The binder covered a patch of an acetyltransferase from an unclassified Rogerhendrixvirus where a glutamate-rich helix lies beside a strand and a loop bearing exposed hydrophobic side chains.

The target sequence was: MSEWVDNYEHRVDPNRSPRALELLELLEYEYIGMYGEPDPDPDGGLQRAYGAHGDTVLALYRKKAVGIAGVVLEELNGRKVATLHRMFVIYPMRGRGIASGLLRECEIGAKGLGAKALYLETGVTQTSAIALYRSHGYQPVDPFGFYADQPTSIFLGKAL

The starting 64-residue minibinder was: MDSKEGYEIITKELKKLIKKSKSPEKILKAMLGFDPPPKDITPEEMDELIDAYFKVMKKLKKER

Predicted complex (target, then binder):
């Protein structure tokens, strides 16, 4: 866990929480700055990462939300799994283990929802994110979801 | 350059970007050009940087 994070808050409502909505807006600005347009995936957000079907996690520093990620329950090939979405840490707090902490907390949340594995998609140019996931035991998996046919996407997964 | 000088430069540049730019994309691109804050930054320095960061984002939201 990061020495900067006071706690991780689970089961945040990403459609109503002002702190979650603020971080998702910041992520959107960064995404548009990076790719020139919003994420076109209609299922890529955290809208369903709440209740019985998901878990949205905030990383808190001095009661401020400084990082977010969420998991959504899915079924792939007859197995109950989860997918990871919207991993984001605010610029000032990067490089301090917060993304690693969010990832571990999302694994806990997904396992608590009954998921047998956690999958994710990211761009092939996201070298820091790929290194993070690989260092936590994520490995290449078969493509899935909206970007399944895109050669610029990489798909990683880990058994829970 | 020591960590305190780096922190002050980043904070000053963020404040300038608030005054000069109405585009969140341009501000975020400029911020991505800065080095990450140093690991030995104090909690007080981190608090100031976070406050400055959110002030930038609040201004950008207001101008949209």
């Amino acid at each position: 866990m990061s020495e900067w994070v006071d706690n991780y808050e689970h089961r945040v409502d990403p459609n109503r929480s002002p702190r979650a909505l603020e971080l998702l807006e910041l992520l959107e600005y960064e995404y548009i700055g990076m790719y020139g347009e919003p994420d076109p995936d209609p299922d890529g957000g955290l809208q369903r990462a709440y209740g019985a079907h998901g878990d949205t996690v905030l990383a808190l520093y001095r009661k401020k939300a400084v990082g977010i990620a969420g998991v959504v329950l899915e079924e792939l090939n007859g197995r109950k799994v989860a997918t990871l979405h919207r991993m984001f840490v605010i610029y000032p707090m990067r490089g301090r283990g917060i993304a690693s902490g969010l990832l571990r907390e999302c694994e806990i949340g997904a396992k608590g929802l009954g998921a047998k594995a956690l999958y994710l998609e990211t761009g092939v140019t996201q070298t820091s994110a790929i290194a993070l996931y690989r260092s936590h035991g994520y490995q290449p998996v078969d493509p899935f979801g909206f970007y399944a046919d895109q050669p610029t996407s990489i798909f990683l997964g880990k058994a829970l | 350059m020591d960590s305190k000088e780096g922190y002050e430069i980043i904070t000053k540049e963020l404040k300038k970007l608030i005054k000069k730019s109405k585009s969140p994309e341009k501000i975020l691109k400029a911020m991505l050009g800065f080095d990450p804050p140093p690991k030995d930054i104090t909690p007080e320095e981190m608090d100031e940087l976070i406050d400055a960061y959110f002030k930038v984002m609040k201004k950008l939201k207001k101008e949209r």

Every structure here was predicted, and every verdict on binding was computed from those models rather than measured.

At the outset, the binder's third helix laid M46, L49, I50 and Y53 around target P92, and F54 and M57 against target L26. Its second helix leaned on target Y29, and the intervening loop made backbone hydrogen bonds to target Y91 and R96. Each design was made from, and compared with, the best so far, the incumbent.

The L32M/F34Y design was predicted to bind about as tightly as the start. In the second helix, M32 traded glancing contacts with target E30 and R94 for one with target M34. Loop residue Y34 settled against target Y91 and added a backbone hydrogen bond, without net benefit.

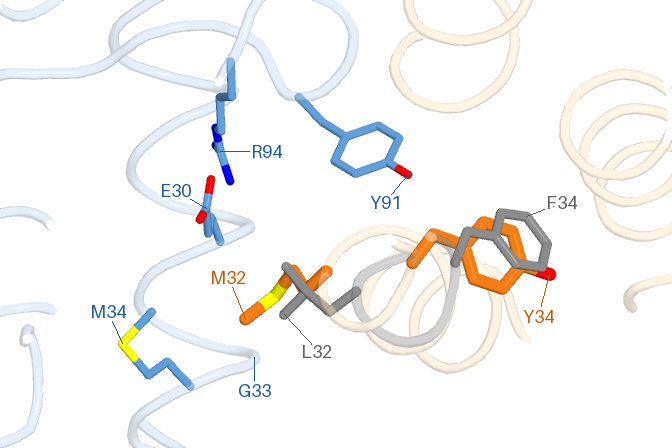
L32M/F34Y near target E30, M34, Y91 and R94, with old side chains gray, new ones orange and target residues blue. In every panel, a dashed line is a polar contact in that particular model; the text goes by what most predictions agree on, which may be fewer bonds.

The computed call for Y53V was no change. Valine kept target L26 and P92 but no longer reached I90 or Y91. New contacts elsewhere, including binder L32 against target E30, may have compensated.

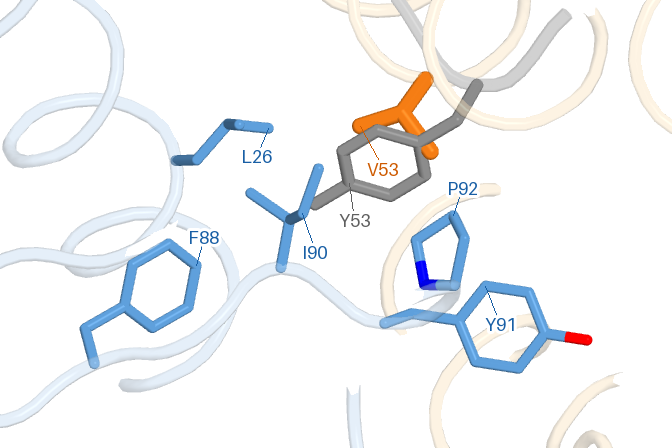
Y53V beside target L26, I90, Y91 and P92.

For I41F/M57R, predicted binding went down. The loop phenylalanine only grazed target W4, where isoleucine had rested firmly, while R57 left target Y29 and formed a salt bridge with target E22. Either loss of packing could have outweighed the new charge pair.

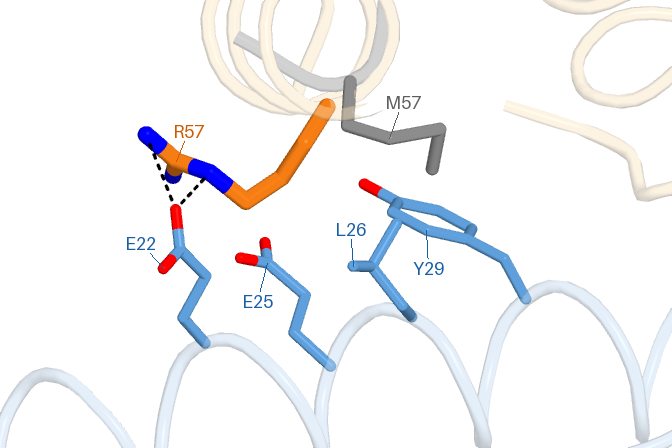
M57R with target E22, E25, L26 and Y29.

With F54L, the binder was expected to bind more tightly, and this design became the incumbent. Phenylalanine had lain against target E22, L26 and I90, whereas leucine only brushed E22 and L26. The salt bridge from binder D51 to target K64 also disappeared, so the contacts do not explain the gain.

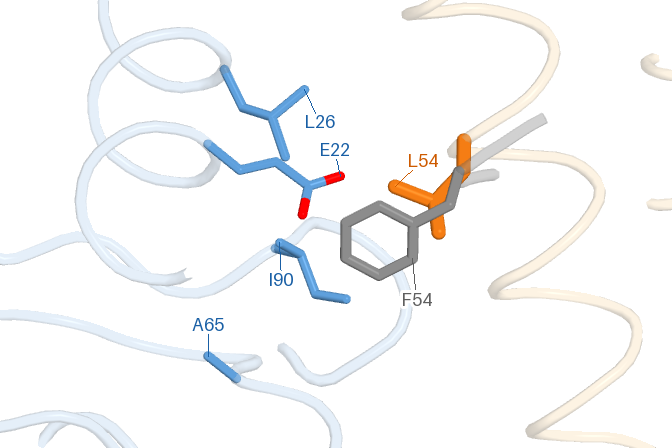
F54L among target E22, L26, A65 and I90.

Y53W/K61R seemed to leave modelled affinity lower. Tryptophan added target L26 to the tyrosine's contacts, but nearby binder I50 lost target P92, perhaps displaced by the larger ring. R61, late in the third helix, kept the salt bridge to target E25 but gave up target Y29.

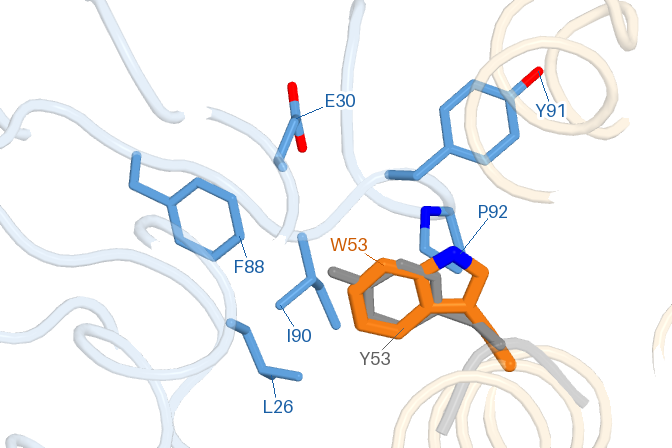
Y53W beside target L26, I90, Y91 and P92.

The M46V/R64N complex was predicted to be looser than the incumbent's. Methionine had extended among target W4, Y61, P92, M93 and R96, and the short, branched valine reached only W4 and Y61. At the binder's C terminus, N64 largely released target Y29, so either substitution could have contributed.

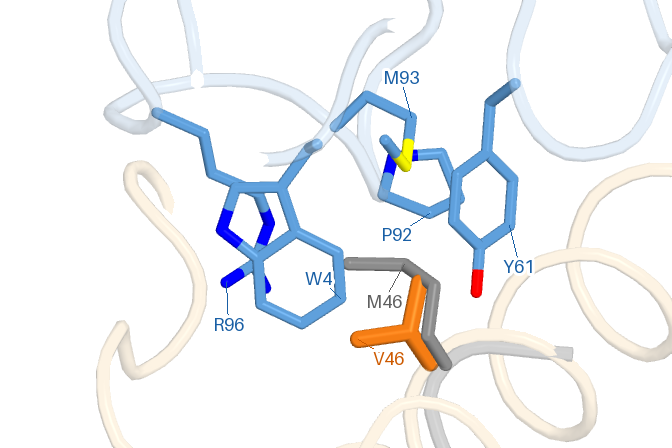
M46V among target W4, Y61, P92, M93 and R96.

The computed call for L32F was a loss. The ring kept leucine's contact with target E30 and added target M34. Extra contact did not translate into a better design, and the reason was not evident.

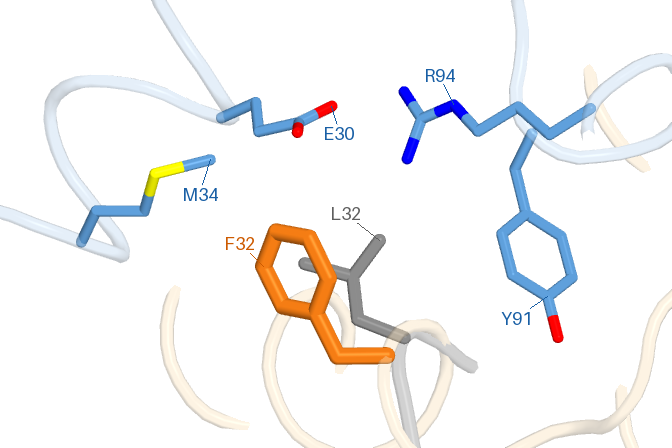
L32F near target E30, M34, Y91 and R94.

Predicted binding moved downward with Y53L. Leucine held target I90 and P92 and gained L26 but lost Y91, while binder L28 came off target E30. Losing Y91 is an incomplete explanation, since valine had done so harmlessly, although that was with binder F54 still next door.

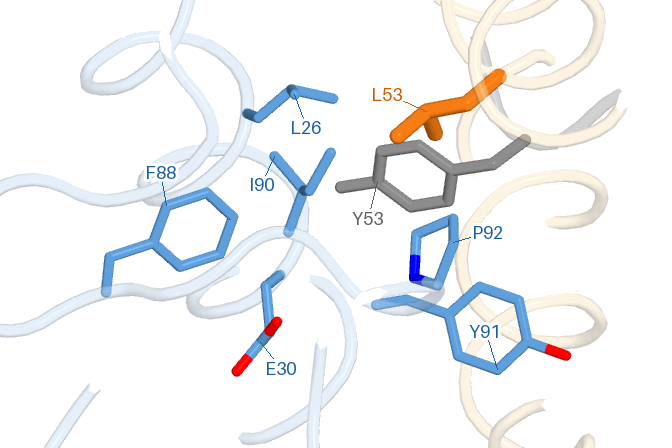
Y53L with target L26, I90, Y91 and P92.

With K39M/K61Y, the binder was expected to hold less tightly. In the loop, M39 lost the lysine's backbone hydrogen bond to target R96 and most of its contact with target G95. Binder Y61 still lay against target E25 and Y29 but, being neutral, could not keep the salt bridge. Both polar losses were plausible costs.

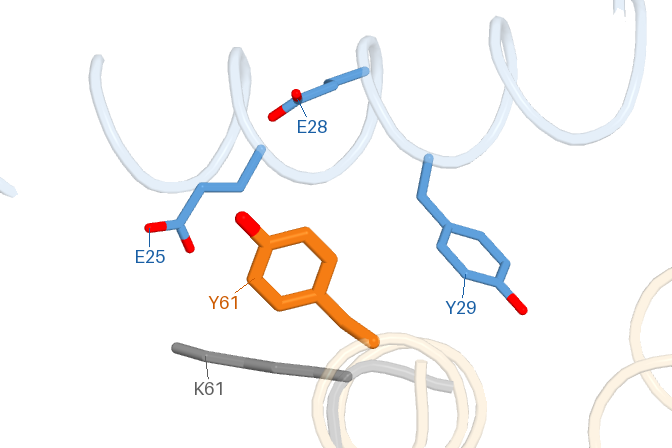
K61Y beside target E25, E28 and Y29.

L54H/K61I appeared to leave predicted affinity where it was. Histidine, like leucine, only skimmed the target. Isoleucine retained contact with target E25 and Y29 without the salt bridge, while binder D47 and D51 both paired with target K64, possibly offsetting that loss. F54L remained the incumbent.

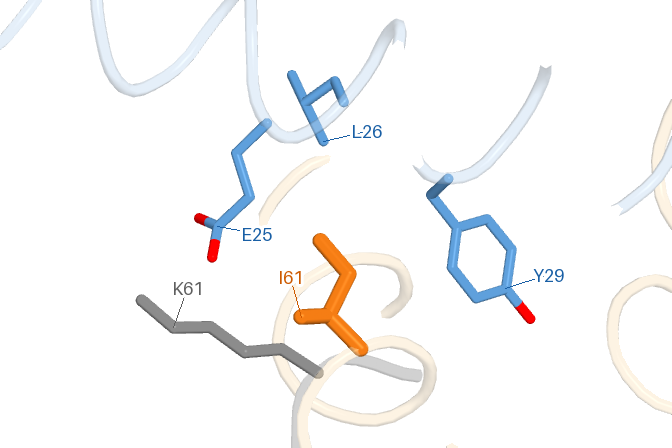
K61I near target E25, L26 and Y29.

The P43D/M57E design was modelled as binding less tightly than the incumbent. At the head of the third helix, D43 gained a salt bridge to target R62. However, E57 left target Y29 and brought negative charge close to target E22 and E25, and binder K61 lost its salt bridge. Repulsion from the acidic helix was a likely factor.

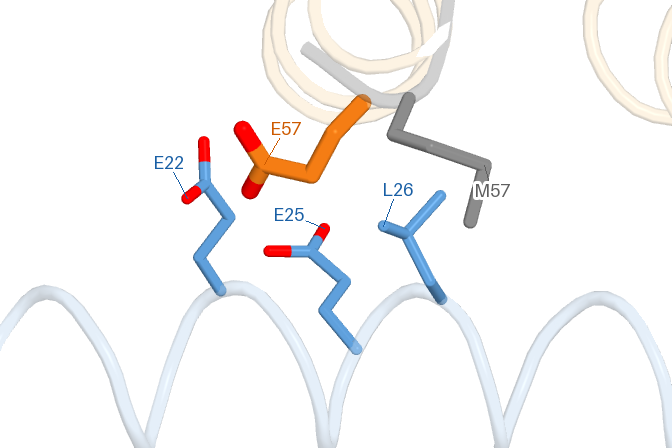
M57E near target E22, E25 and L26, with the old binder laid onto the new pose.

For F34L/P43H, the computed verdict was no change. L34 lost the backbone hydrogen bond to target Y91, whereas H43 added contact with target W4 and a further hydrogen bond to target Y61. These effects may have cancelled, or both been small.

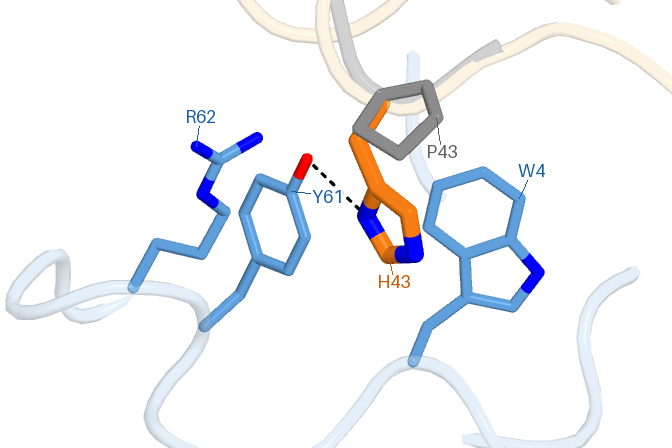
P43H beside target W4, Y61 and R62.

M31Q sent predicted binding downward. Both side chains at this second-helix position merely grazed target Y91, so the contacts offered little explanation. A polar amide may have suited the local packing less well than methionine.

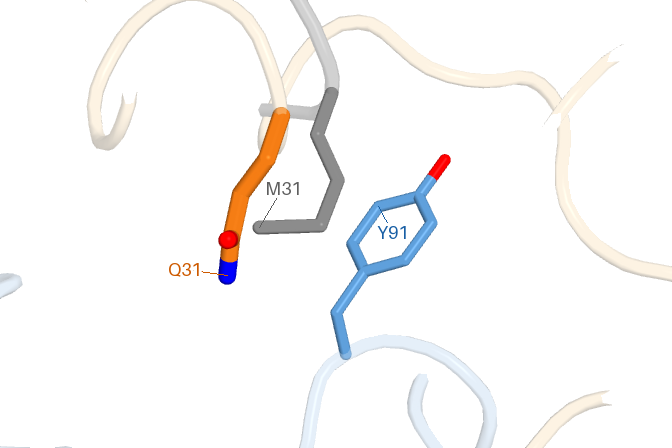
M31Q next to target Y91.

With M46F, the binder was expected to bind far less tightly. The complex could not be modelled reliably, leaving no new contacts to interpret. Presumably the rigid ring did not fit where flexible methionine had threaded between target W4, Y61 and the P92 loop.

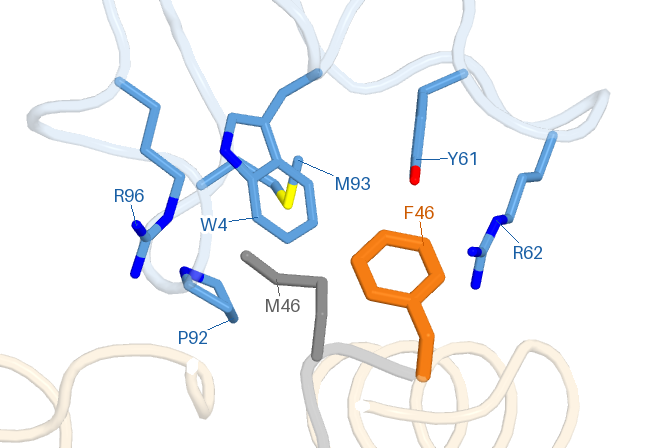
M46F with target W4, Y61, P92, M93 and R96.

F34W/P38E seemed to lower the computed affinity. Both loop positions kept their backbone hydrogen bonds, to target Y91 and R96 respectively, and tryptophan added packing against Y91. Binder P37 slipped off target P92, however, suggesting that the added bulk or the loss of a stiffening proline had shifted the loop.

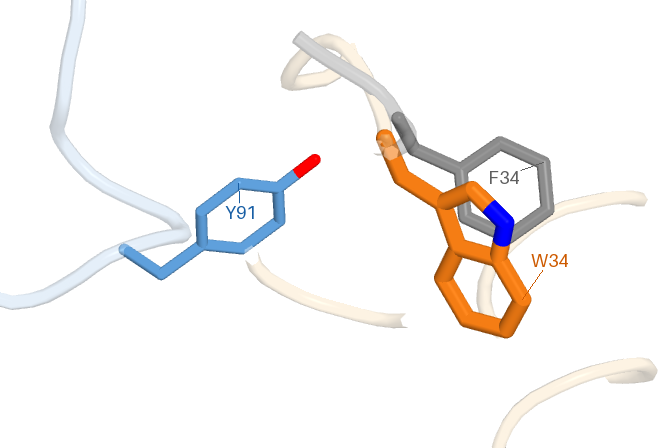
F34W next to target Y91.

The L28Q/F34L complex was predicted to be far tighter than the incumbent's, and both substitutions were carried forward alongside F54L. Where L28 had touched target E30, glutamine lay along target Y29 and E30 and hydrogen-bonded to the backbone of target L26. L34 exchanged a backbone hydrogen bond for packing against target Y91. Binder P24 and E25 also came against target Y29, as though the second helix had seated better. Since F34L had been neutral when paired with P43H, Q28 is a tempting explanation, but it was never tried alone.

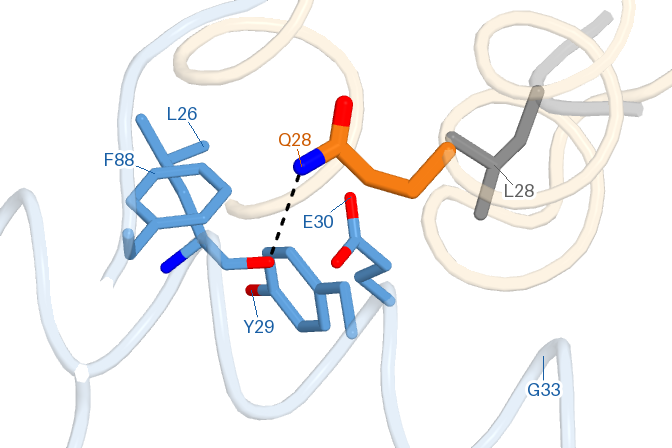
L28Q among target L26, Y29, E30, G33 and F88.

For M46V, now on its own, predicted binding fell steeply. Valine again kept target W4 and Y61 while losing P92, M93 and R96, and binder P24 and E25 withdrew from target Y29. This argued that methionine's reach mattered in itself.

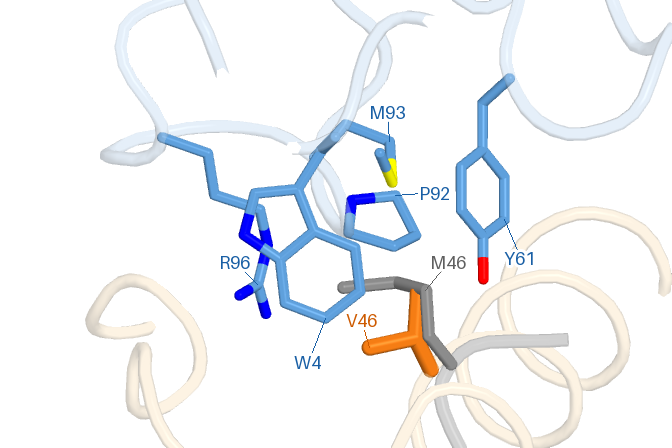
M46V beside target W4, Y61, P92, M93 and R96.

With L49Y, the binder was expected to bind much less tightly. Tyrosine touched target P92 just as leucine had, but binder Q28 lost its hydrogen bond to the target backbone, binder E25 left target Y29, and binder I10 left target Y91. The larger ring may have disturbed the seating of the helices, despite fresh contacts from binder L34 and Y53 to target Y91.

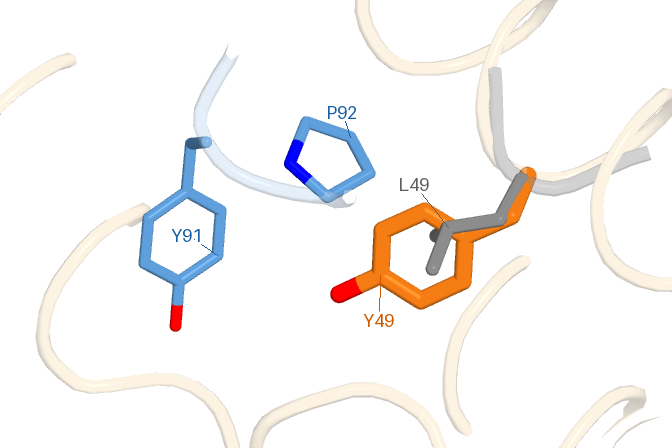
L49Y beside target Y91 and P92.

The best design overall was L28Q/F34L/F54L, with a confidently modelled interface and predicted binding far better than the start's.

Its sequence was: MDSKEGYEIITKELKKLIKKSKSPEKIQKAMLGLDPPPKDITPEEMDELIDAYLKVMKKLKKER

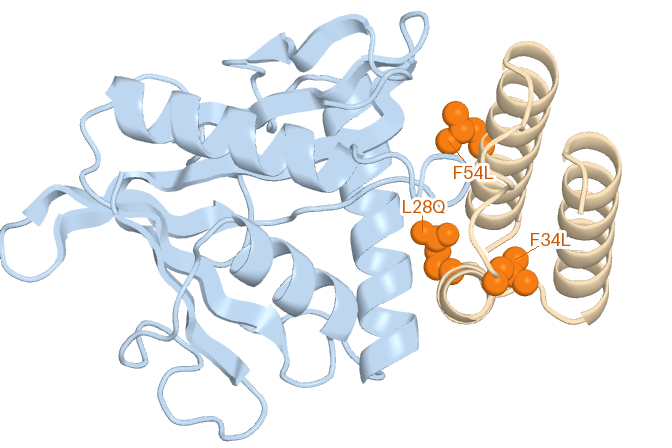
The final complex, with the target pale blue, the binder pale orange and the side chains of L28Q/F34L/F54L as orange spheres.

Taken together, the predictions favored a hydrophobic third-helix face around target P92: long, flexible methionine at binder position 46, leucine at 49, and I50 and Y53 alongside. Against the target's acidic helix they favored leucine over phenylalanine at binder position 54 and, judging from paired substitutions, methionine over a charged residue at 57. They strongly favored the combination of glutamine at 28, able to hydrogen-bond to the target backbone, and leucine at 34 against target Y91. Around this core, the best model kept the proline-rich loop's backbone bonds to target R96 and salt bridges from binder D47, D51, K58 and K61, although the last was dispensable in one design.

The clearest things to avoid, by these predictions, were a short or aromatic side chain at binder position 46 and a bulky ring at 49, followed by glutamine at 31, phenylalanine at 32, leucine at 53 and, probably, negative charge facing target E22 and E25.